# Nanobody variants against a Helicobacter pylori DHHA1 domain-containing protein

Target, the DHHA1 domain-containing protein: MGISGLVANNFLKKYSFNRSLCIYRDNKDGYGGSARGDRNFLSQIKTIPLIQAGGHEEAFGLSFAKEDFKKVIKSLQAL

Starting nanobody, numbered sequentially: QVQLVESGGGLVQPGGRLRLSCAASGFTFSKSSMQWYRQSPGTERELVAAIGRSGSNTDYGDSVKGRFTISRDNAKTTVYLEMNSLKPEDTATYYCSAWKGINKYWGRGTQVTVSS

Predicted complex (target, then binder):
Amino acid sequence: MGISGLVANNFLKKYSFNRSLCIYRDNKDGYGGSARGDRNFLSQIKTIPLIQAGGHEEAFGLSFAKEDFKKVIKSLQAL
Amino acid sequence: QVQLVESGGGLVQPGGRLRLSCAASGFTFSKSSMQWYRQSPGTERELVAAIGRSGSNTDYGDSVKGRFTISRDNAKTTVYLEMNSLKPEDTATYYCSAWKGINKYWGRGTQVTVSS
Repeated sequence: MGISGLVANNFLKKYSFNRSLCIYRDNKDGYGGSARGDRNFLSQIKTIPLIQAGGHEEAFGLSFAKEDFKKVIKSLQAL
Repeated sequence: QVQLVESGGGLVQPGGRLRLSCAASGFTFSKSSMQWYRQSPGTERELVAAIGRSGSNTDYGDSVKGRFTISRDNAKTTVYLEMNSLKPEDTATYYCSAWKGINKYWGRGTQVTVSS
């Protein structure tokens, strides 16, 4: 899969050795993303009501609407 | 099949209130976050409110914060939007939305018109 419109370069700051997050523009309805982290990362992401997330606690996917980009990034940075 | 049916819109005077409802079916409601968006002619659709699956985590658009309240009833598979202190700029079609997997679904919308 080619990632078109990669938007999360400097916005995906890594503040932990155990967590990573990559967000890409989905050409359909918004953004998708892939994440890896410790066992609490998925549960913290699920507290953000603009994000739909699922998978294993160590490796999961997320989605959010294009309209919500700024709020989602701000919420992710506050984790 | 996913169905989202909004209701409760109408014509109201400035300063008034309305309560919107969105009846949902065709997905596991209790495991999905729910959102309200709105759109007026000539503008882009914007977030109004969002609520997490437990009902305790919420977010709001800046222009409605403090005036609108989102809530949900998982037993009735319904999400609500309580709208207070309505202003003419709140006039729009209000849409309920949800995710099933990676696909986002939208209701048909309900019209809210705030005018003297």

The structures and binding outcomes described here all came from computation, and none was measured.

Variant 1. Arg53 to Trp, in the nanobody's CDR2, replaced a positive side chain lying near the like-charged target Lys46. Predicted binding was about the same, and the starting design remained the parent sequence. Trp53 rested against Lys46, and the lack of a gain suggested that the repulsion had cost little.

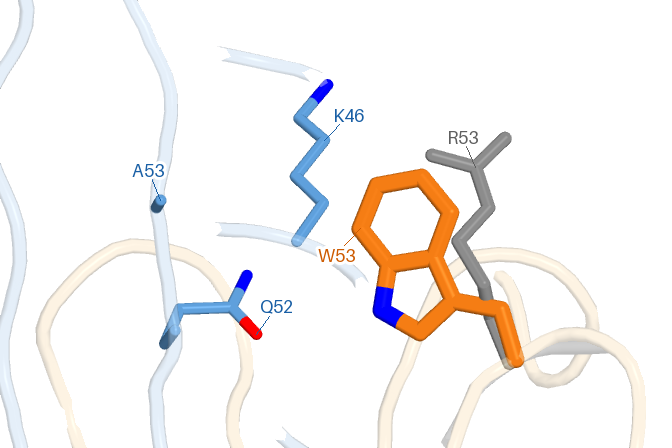
Arg53 to Trp, with the old side chain in gray, the new one in orange and target Lys46, Gln52 and Ala53 in blue. Each close-up shows one of several predicted models, with close polar atoms joined by dashes; a bond that most other predictions lack is treated as absent in the text.

Variant 2. Ser33 to Arg changed a CDR1 residue that lay against target Pro49 and hydrogen-bonded to its backbone. The variant was predicted to bind far worse and was dropped. No reliable bound arrangement emerged, possibly because the long, charged arginine was hard to fit beside this target loop.

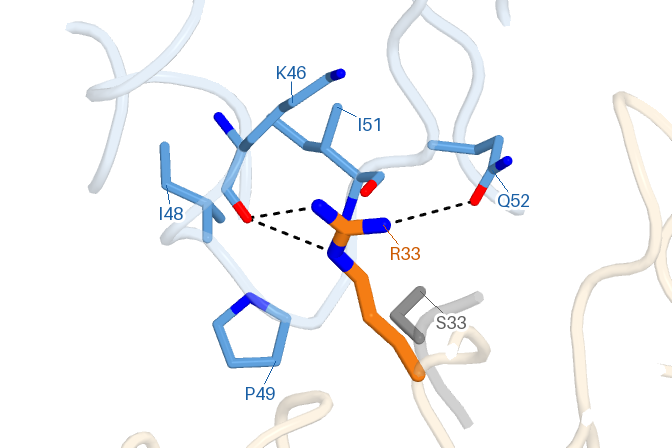
Ser33 to Arg, beside target Lys46, Pro49, Ile51 and Gln52.

Variant 3. Ser33 to Pro replaced the same serine, the hydrogen-bond partner of target Pro49. This variant was expected to be a stronger binder and became the parent sequence. Pro33 gave up the hydrogen bond but touched both Pro49 and Gln52, while the backbone of binder Gly101 gained a hydrogen bond to Gln52. The compact ring probably fitted the loop well and may have stiffened CDR1.

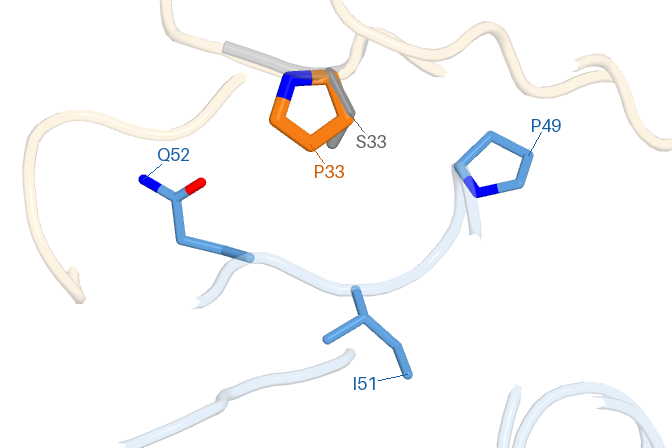
Ser33 to Pro, with target Pro49, Ile51 and Gln52.

Variant 4. Ala50 to Leu enlarged a CDR2 side chain that sat against target Pro49 and Leu50. A much weaker binder was predicted, so alanine stayed. The complex could not be modelled with confidence, and a likely explanation was that leucine overfilled a space suited to a methyl group.

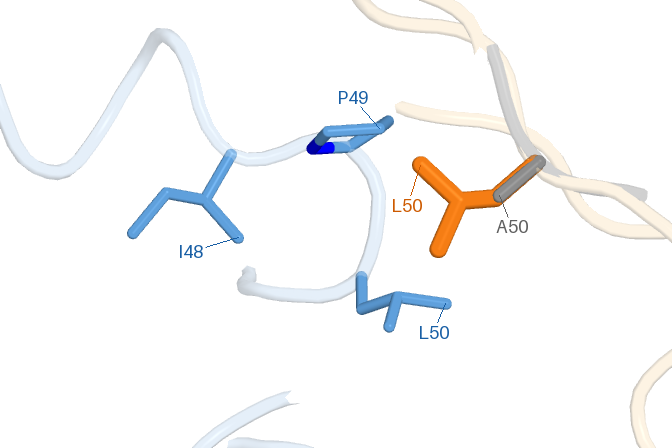
Ala50 to Leu, laid onto the parent's pose near target Ile48, Pro49 and Leu50.

Variant 5. Trp99 to Ala, in CDR3, replaced the ring that lay across target strand residues Gln52, Ser63 and Phe64. The variant was predicted to bind much worse, and tryptophan was retained. There was no dependable pose to inspect, but alanine presumably could not cover the broad surface that the indole had occupied.

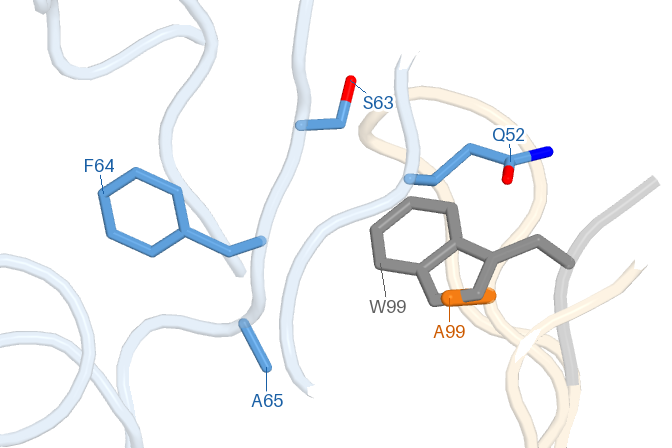
Trp99 to Ala, placed on the parent's pose with target Gln52, Ser63, Phe64 and Ala65.

Variant 6. Asn57 to Ser shortened a CDR2 residue in contact with Thr47 of a target helix. Expected binding hardly moved, and the parent sequence stood. Ser57 hydrogen-bonded to the Thr47 backbone, apparently trading one modest interaction for another.

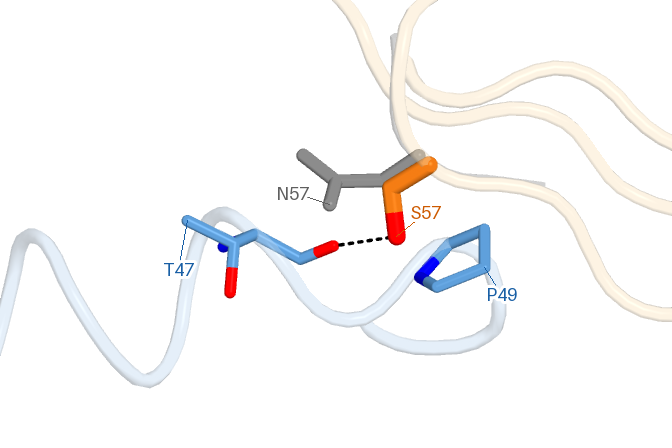
Asn57 to Ser, near target Thr47 and Pro49.

Variant 7. Gly52 to Leu added a side chain in CDR2 where glycine had only grazed target Pro49. The result was expected to be a far weaker binder and was set aside. Its placement on the target was uncertain. Leucine may have lacked room, or the loop may have needed glycine's backbone freedom.

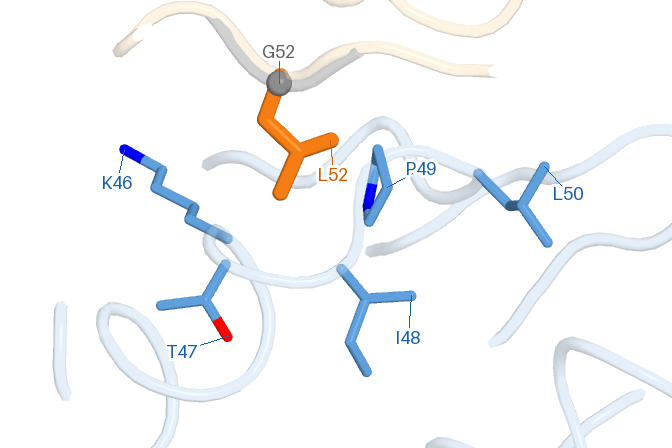
Gly52 to Leu, overlaid on the parent's pose beside target Lys46 through Leu50.

Variant 8. Asp59 to Glu lengthened the CDR2 acid that lay against target Lys71 and formed a salt bridge with it. The variant was predicted to bind about equally well and was not adopted. Glu59 kept those interactions and reached target Leu50. Binder Asp62 also paired with Lys71, and binder Asn57 met target Pro49, but Pro33 lost touch with target Gln52. The preserved charge pair may have mattered more than these rearrangements.

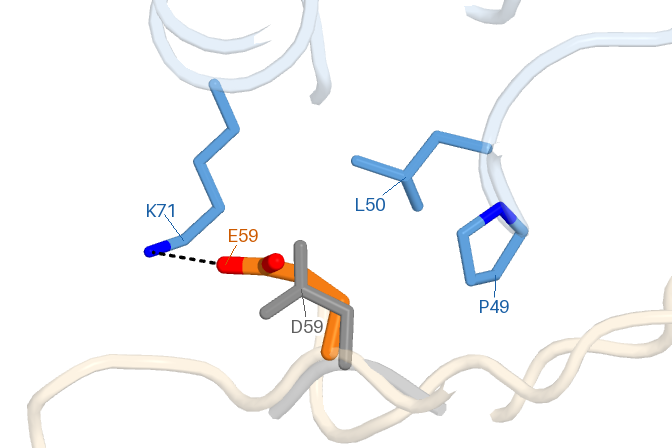
Asp59 to Glu, with target Pro49, Leu50 and Lys71.

Variant 9. Gly55 to Ala altered a CDR2 position with no consistent target contact. Predicted binding was essentially unchanged, so glycine stayed. Alanine found no regular partner either, suggesting that this position lay outside the interface.

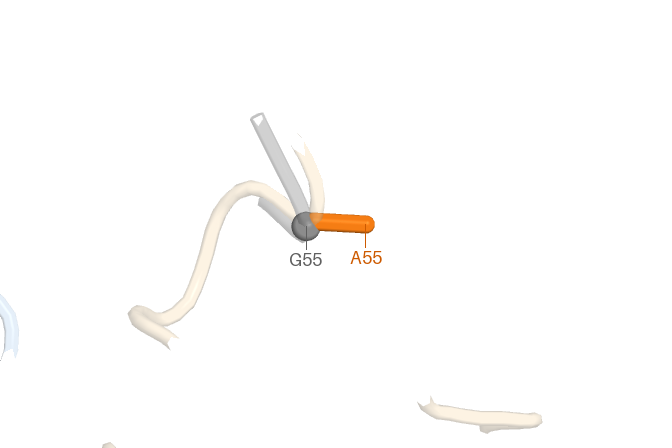
Gly55 to Ala, with no target residue near enough to be drawn.

Variant 10. Gly101 to Phe changed the CDR3 residue whose backbone hydrogen-bonded to target Gln52. The variant was expected to be a comparable binder, and the parent sequence was kept. The bond persisted and the ring gained no contacts, consistent with a position that worked through its main chain.

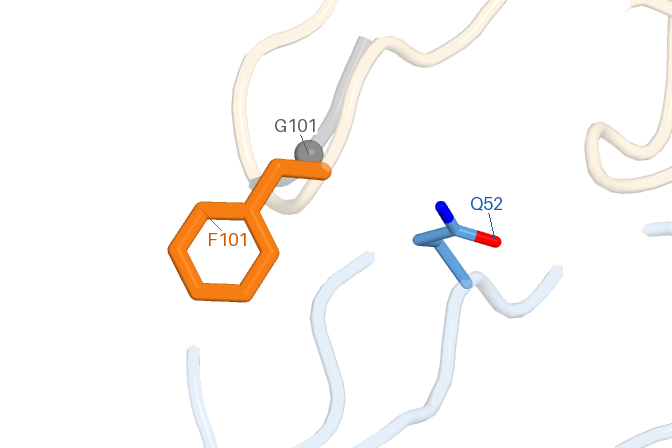
Gly101 to Phe, beside target Gln52.

Variant 11. Gly52 to Pro put a ring at the CDR2 position that had brushed target Pro49. This variant was predicted to bind worse and was discarded. Pro52 made fuller contact with Pro49, but binder Asn57 came away from target Thr47. Together with the leucine result, this hinted that added bulk or backbone restraint here disturbed the seating of CDR2.

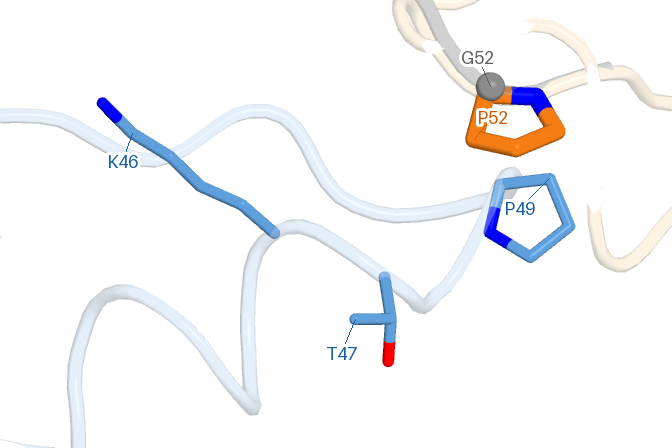
Gly52 to Pro, with target Lys46, Thr47 and Pro49.

Variant 12. Ala50 to Ile placed a beta-branched side chain where alanine had met target Pro49 and Leu50. Binding was predicted to be far worse, and the change was not kept. No trustworthy pose was found. Isoleucine fared much as leucine had, pointing to size more than branching pattern.

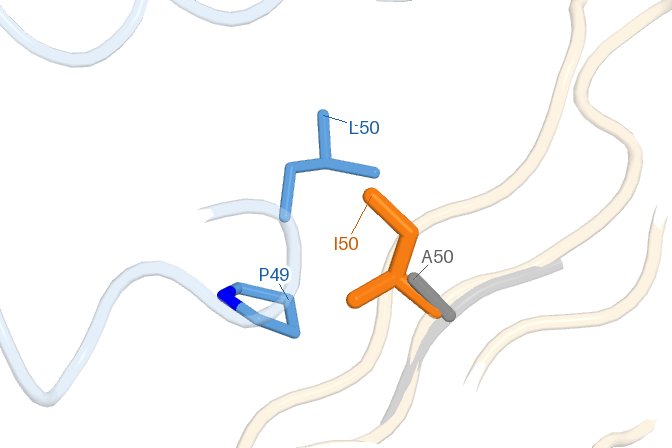
Ala50 to Ile, laid onto the parent's pose by target Pro49 and Leu50.

Variant 13. Ala50 to Val made a smaller addition at the same contact with target Pro49 and Leu50. It too was expected to be a much weaker binder, leaving alanine in place. The bound arrangement was again uncertain, and even two extra carbons seemed to exceed the available room.

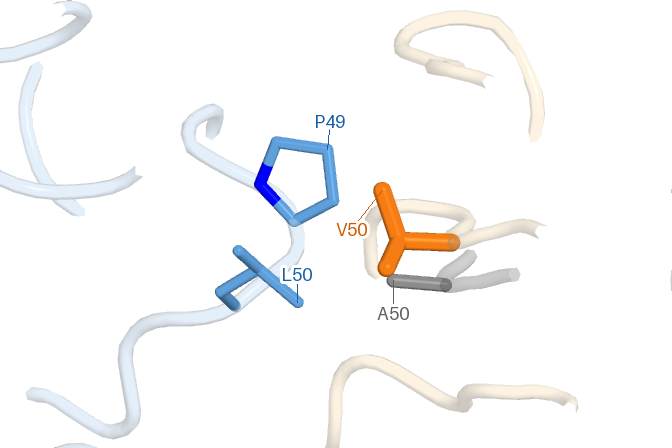
Ala50 to Val, next to target Pro49 and Leu50.

Variant 14. Ile102 to Phe changed a CDR3 residue that made only glancing contact with target Ser63. The variant was predicted to bind better and became the parent sequence, with Pro33 retained. Phe102 spread over target Gln52, Ala53, Gly54, Gly61 and Leu62. Glycine and alanine leave a strand's backbone exposed, which probably offered a shallow surface that isoleucine had not reached.

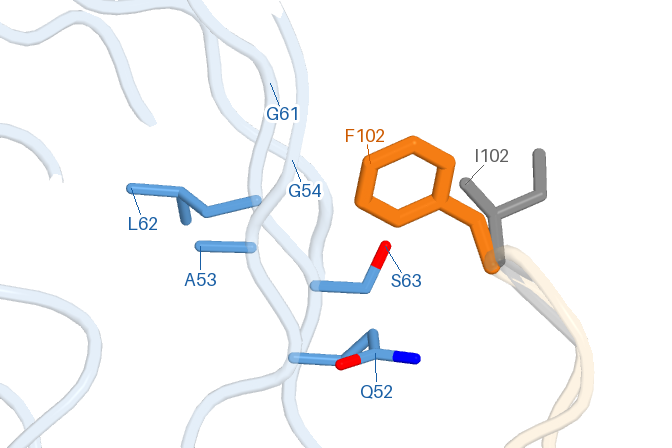
Ile102 to Phe, with target Gln52 through Gly54 and Gly61 through Ser63.

Variant 15. Thr58 to Ser removed a methyl group from a CDR2 residue that lightly touched target Pro49. Little difference in binding was predicted, and threonine stayed. Serine's contact was just as faint. Binder Asn57 lost contact with target Thr47, suggesting that this loss alone did not explain the Gly52 to Pro result.

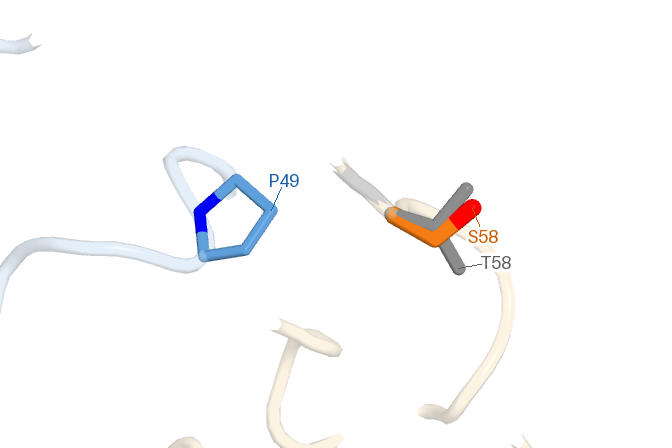
Thr58 to Ser, near target Pro49.

Variant 16. Phe102 to Leu replaced the ring covering target Gln52, Ala53, Gly54, Gly61 and Leu62. The variant was expected to bind about as well, so phenylalanine remained. Leu102 missed Gly54 but covered the rest, adding contact and a backbone hydrogen bond with target Ser63. New hydrogen bonds also joined the binder's Lys31 backbone to Gln52 and its Arg53 to the Ala53 backbone. An aromatic ring was apparently not essential.

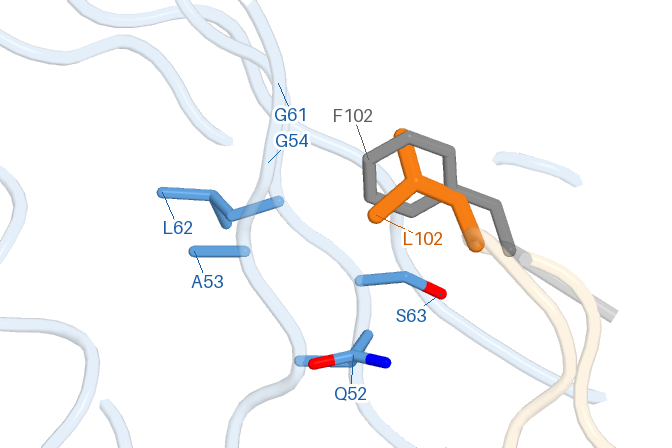
Phe102 to Leu, beside target Gln52 through Gly54 and Gly61 through Ser63.

Variant 17. Pro33 to Arg changed the CDR1 residue resting on target Pro49 and Gln52. The prediction was for a far weaker binder, and proline was kept. Arg33 lay against target Lys46 and hydrogen-bonded to the backbones of Lys46 and Ile51, while binder Gln35 lost its bond to the Pro49 backbone. The new bonds seemingly could not make up for the disrupted fit around Pro49.

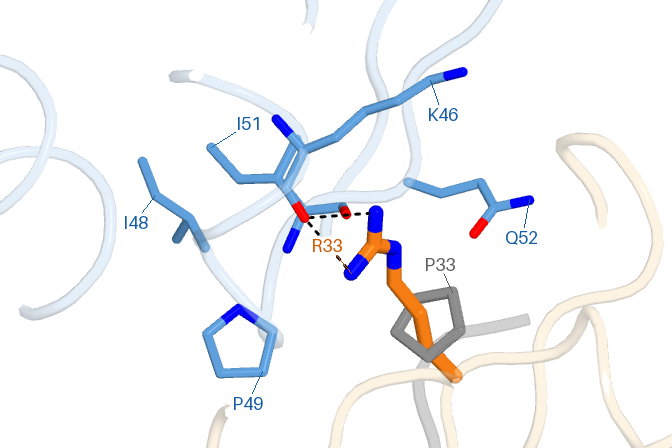
Pro33 to Arg, with target Lys46, Pro49, Ile51 and Gln52.

Variant 18. Lys31 to Leu removed a CDR1 charge that skimmed target Gln52. The variant was predicted to bind much like the parent sequence and was not carried forward. Leucine's contact was equally marginal, so this side chain probably contributed little.

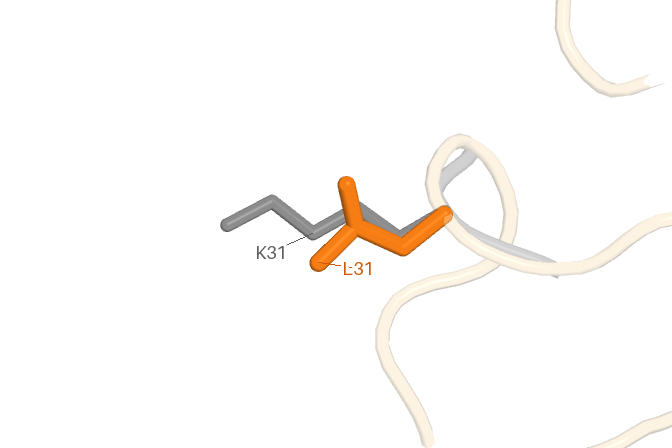
Lys31 to Leu, with no target residue close enough to appear.

Variant 19. Phe102 to His put a smaller, polar ring where phenylalanine had covered the target strands around Ala53 and Gly61. Expected binding was similar, and the parent sequence stood. His102 touched target Gln52, Gly61, Leu62 and Ser63 and hydrogen-bonded to Ser63, perhaps offsetting the lost Ala53 and Gly54 contacts. Phenylalanine, leucine and histidine all branch farther from the backbone than isoleucine, which may have helped them reach this patch.

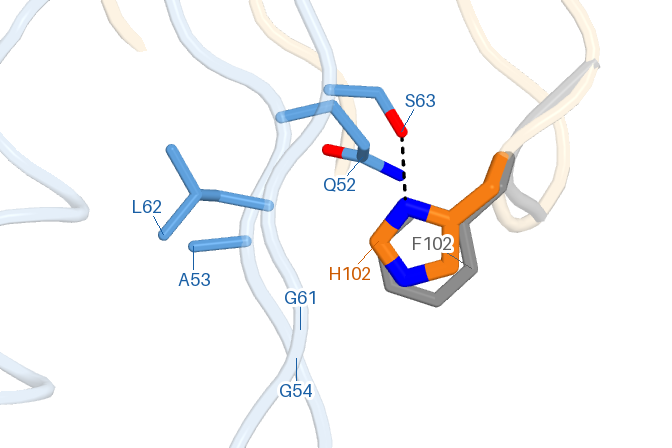
Phe102 to His, near target Gln52 through Gly54 and Gly61 through Ser63.

The best design combined Ser33 to Pro with Ile102 to Phe. It was predicted to bind far better than the starting nanobody, and its interface was modelled with confidence.

Final nanobody: QVQLVESGGGLVQPGGRLRLSCAASGFTFSKSPMQWYRQSPGTERELVAAIGRSGSNTDYGDSVKGRFTISRDNAKTTVYLEMNSLKPEDTATYYCSAWKGFNKYWGRGTQVTVSS

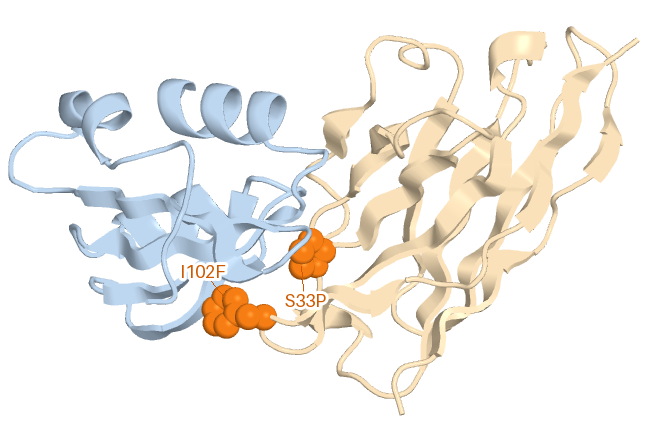
The whole final complex, with the target in pale blue, the binder in pale orange and the changed side chains, Pro33 and Phe102, as orange spheres.

The predictions favored compact binder residues around the target's Pro49 and Leu50 loop: proline at 33, alanine at 50 and glycine at 52. On the target strands they favored broad coverage from CDR3, with tryptophan at 99 and phenylalanine at 102, where leucine or histidine served about as well. Either acid at binder position 59 suited target Lys71.

Other modelled contacts joined binder Gln35 to target Pro49, Tyr37 to Glu67 and Asp68, Arg45 to Glu67, Leu47 to Leu50 and Lys71, the Tyr60 backbone to Lys71, and Lys104 to Ala65. These binder residues were never varied, so their individual importance remained untested. The changes tried at binder positions 31, 53, 55, 57, 58 and 101 made little predicted difference. Above all, the predictions favored avoiding arginine at 33, side chains bulkier than alanine at 50, leucine or proline at 52, and trimming Trp99 to alanine.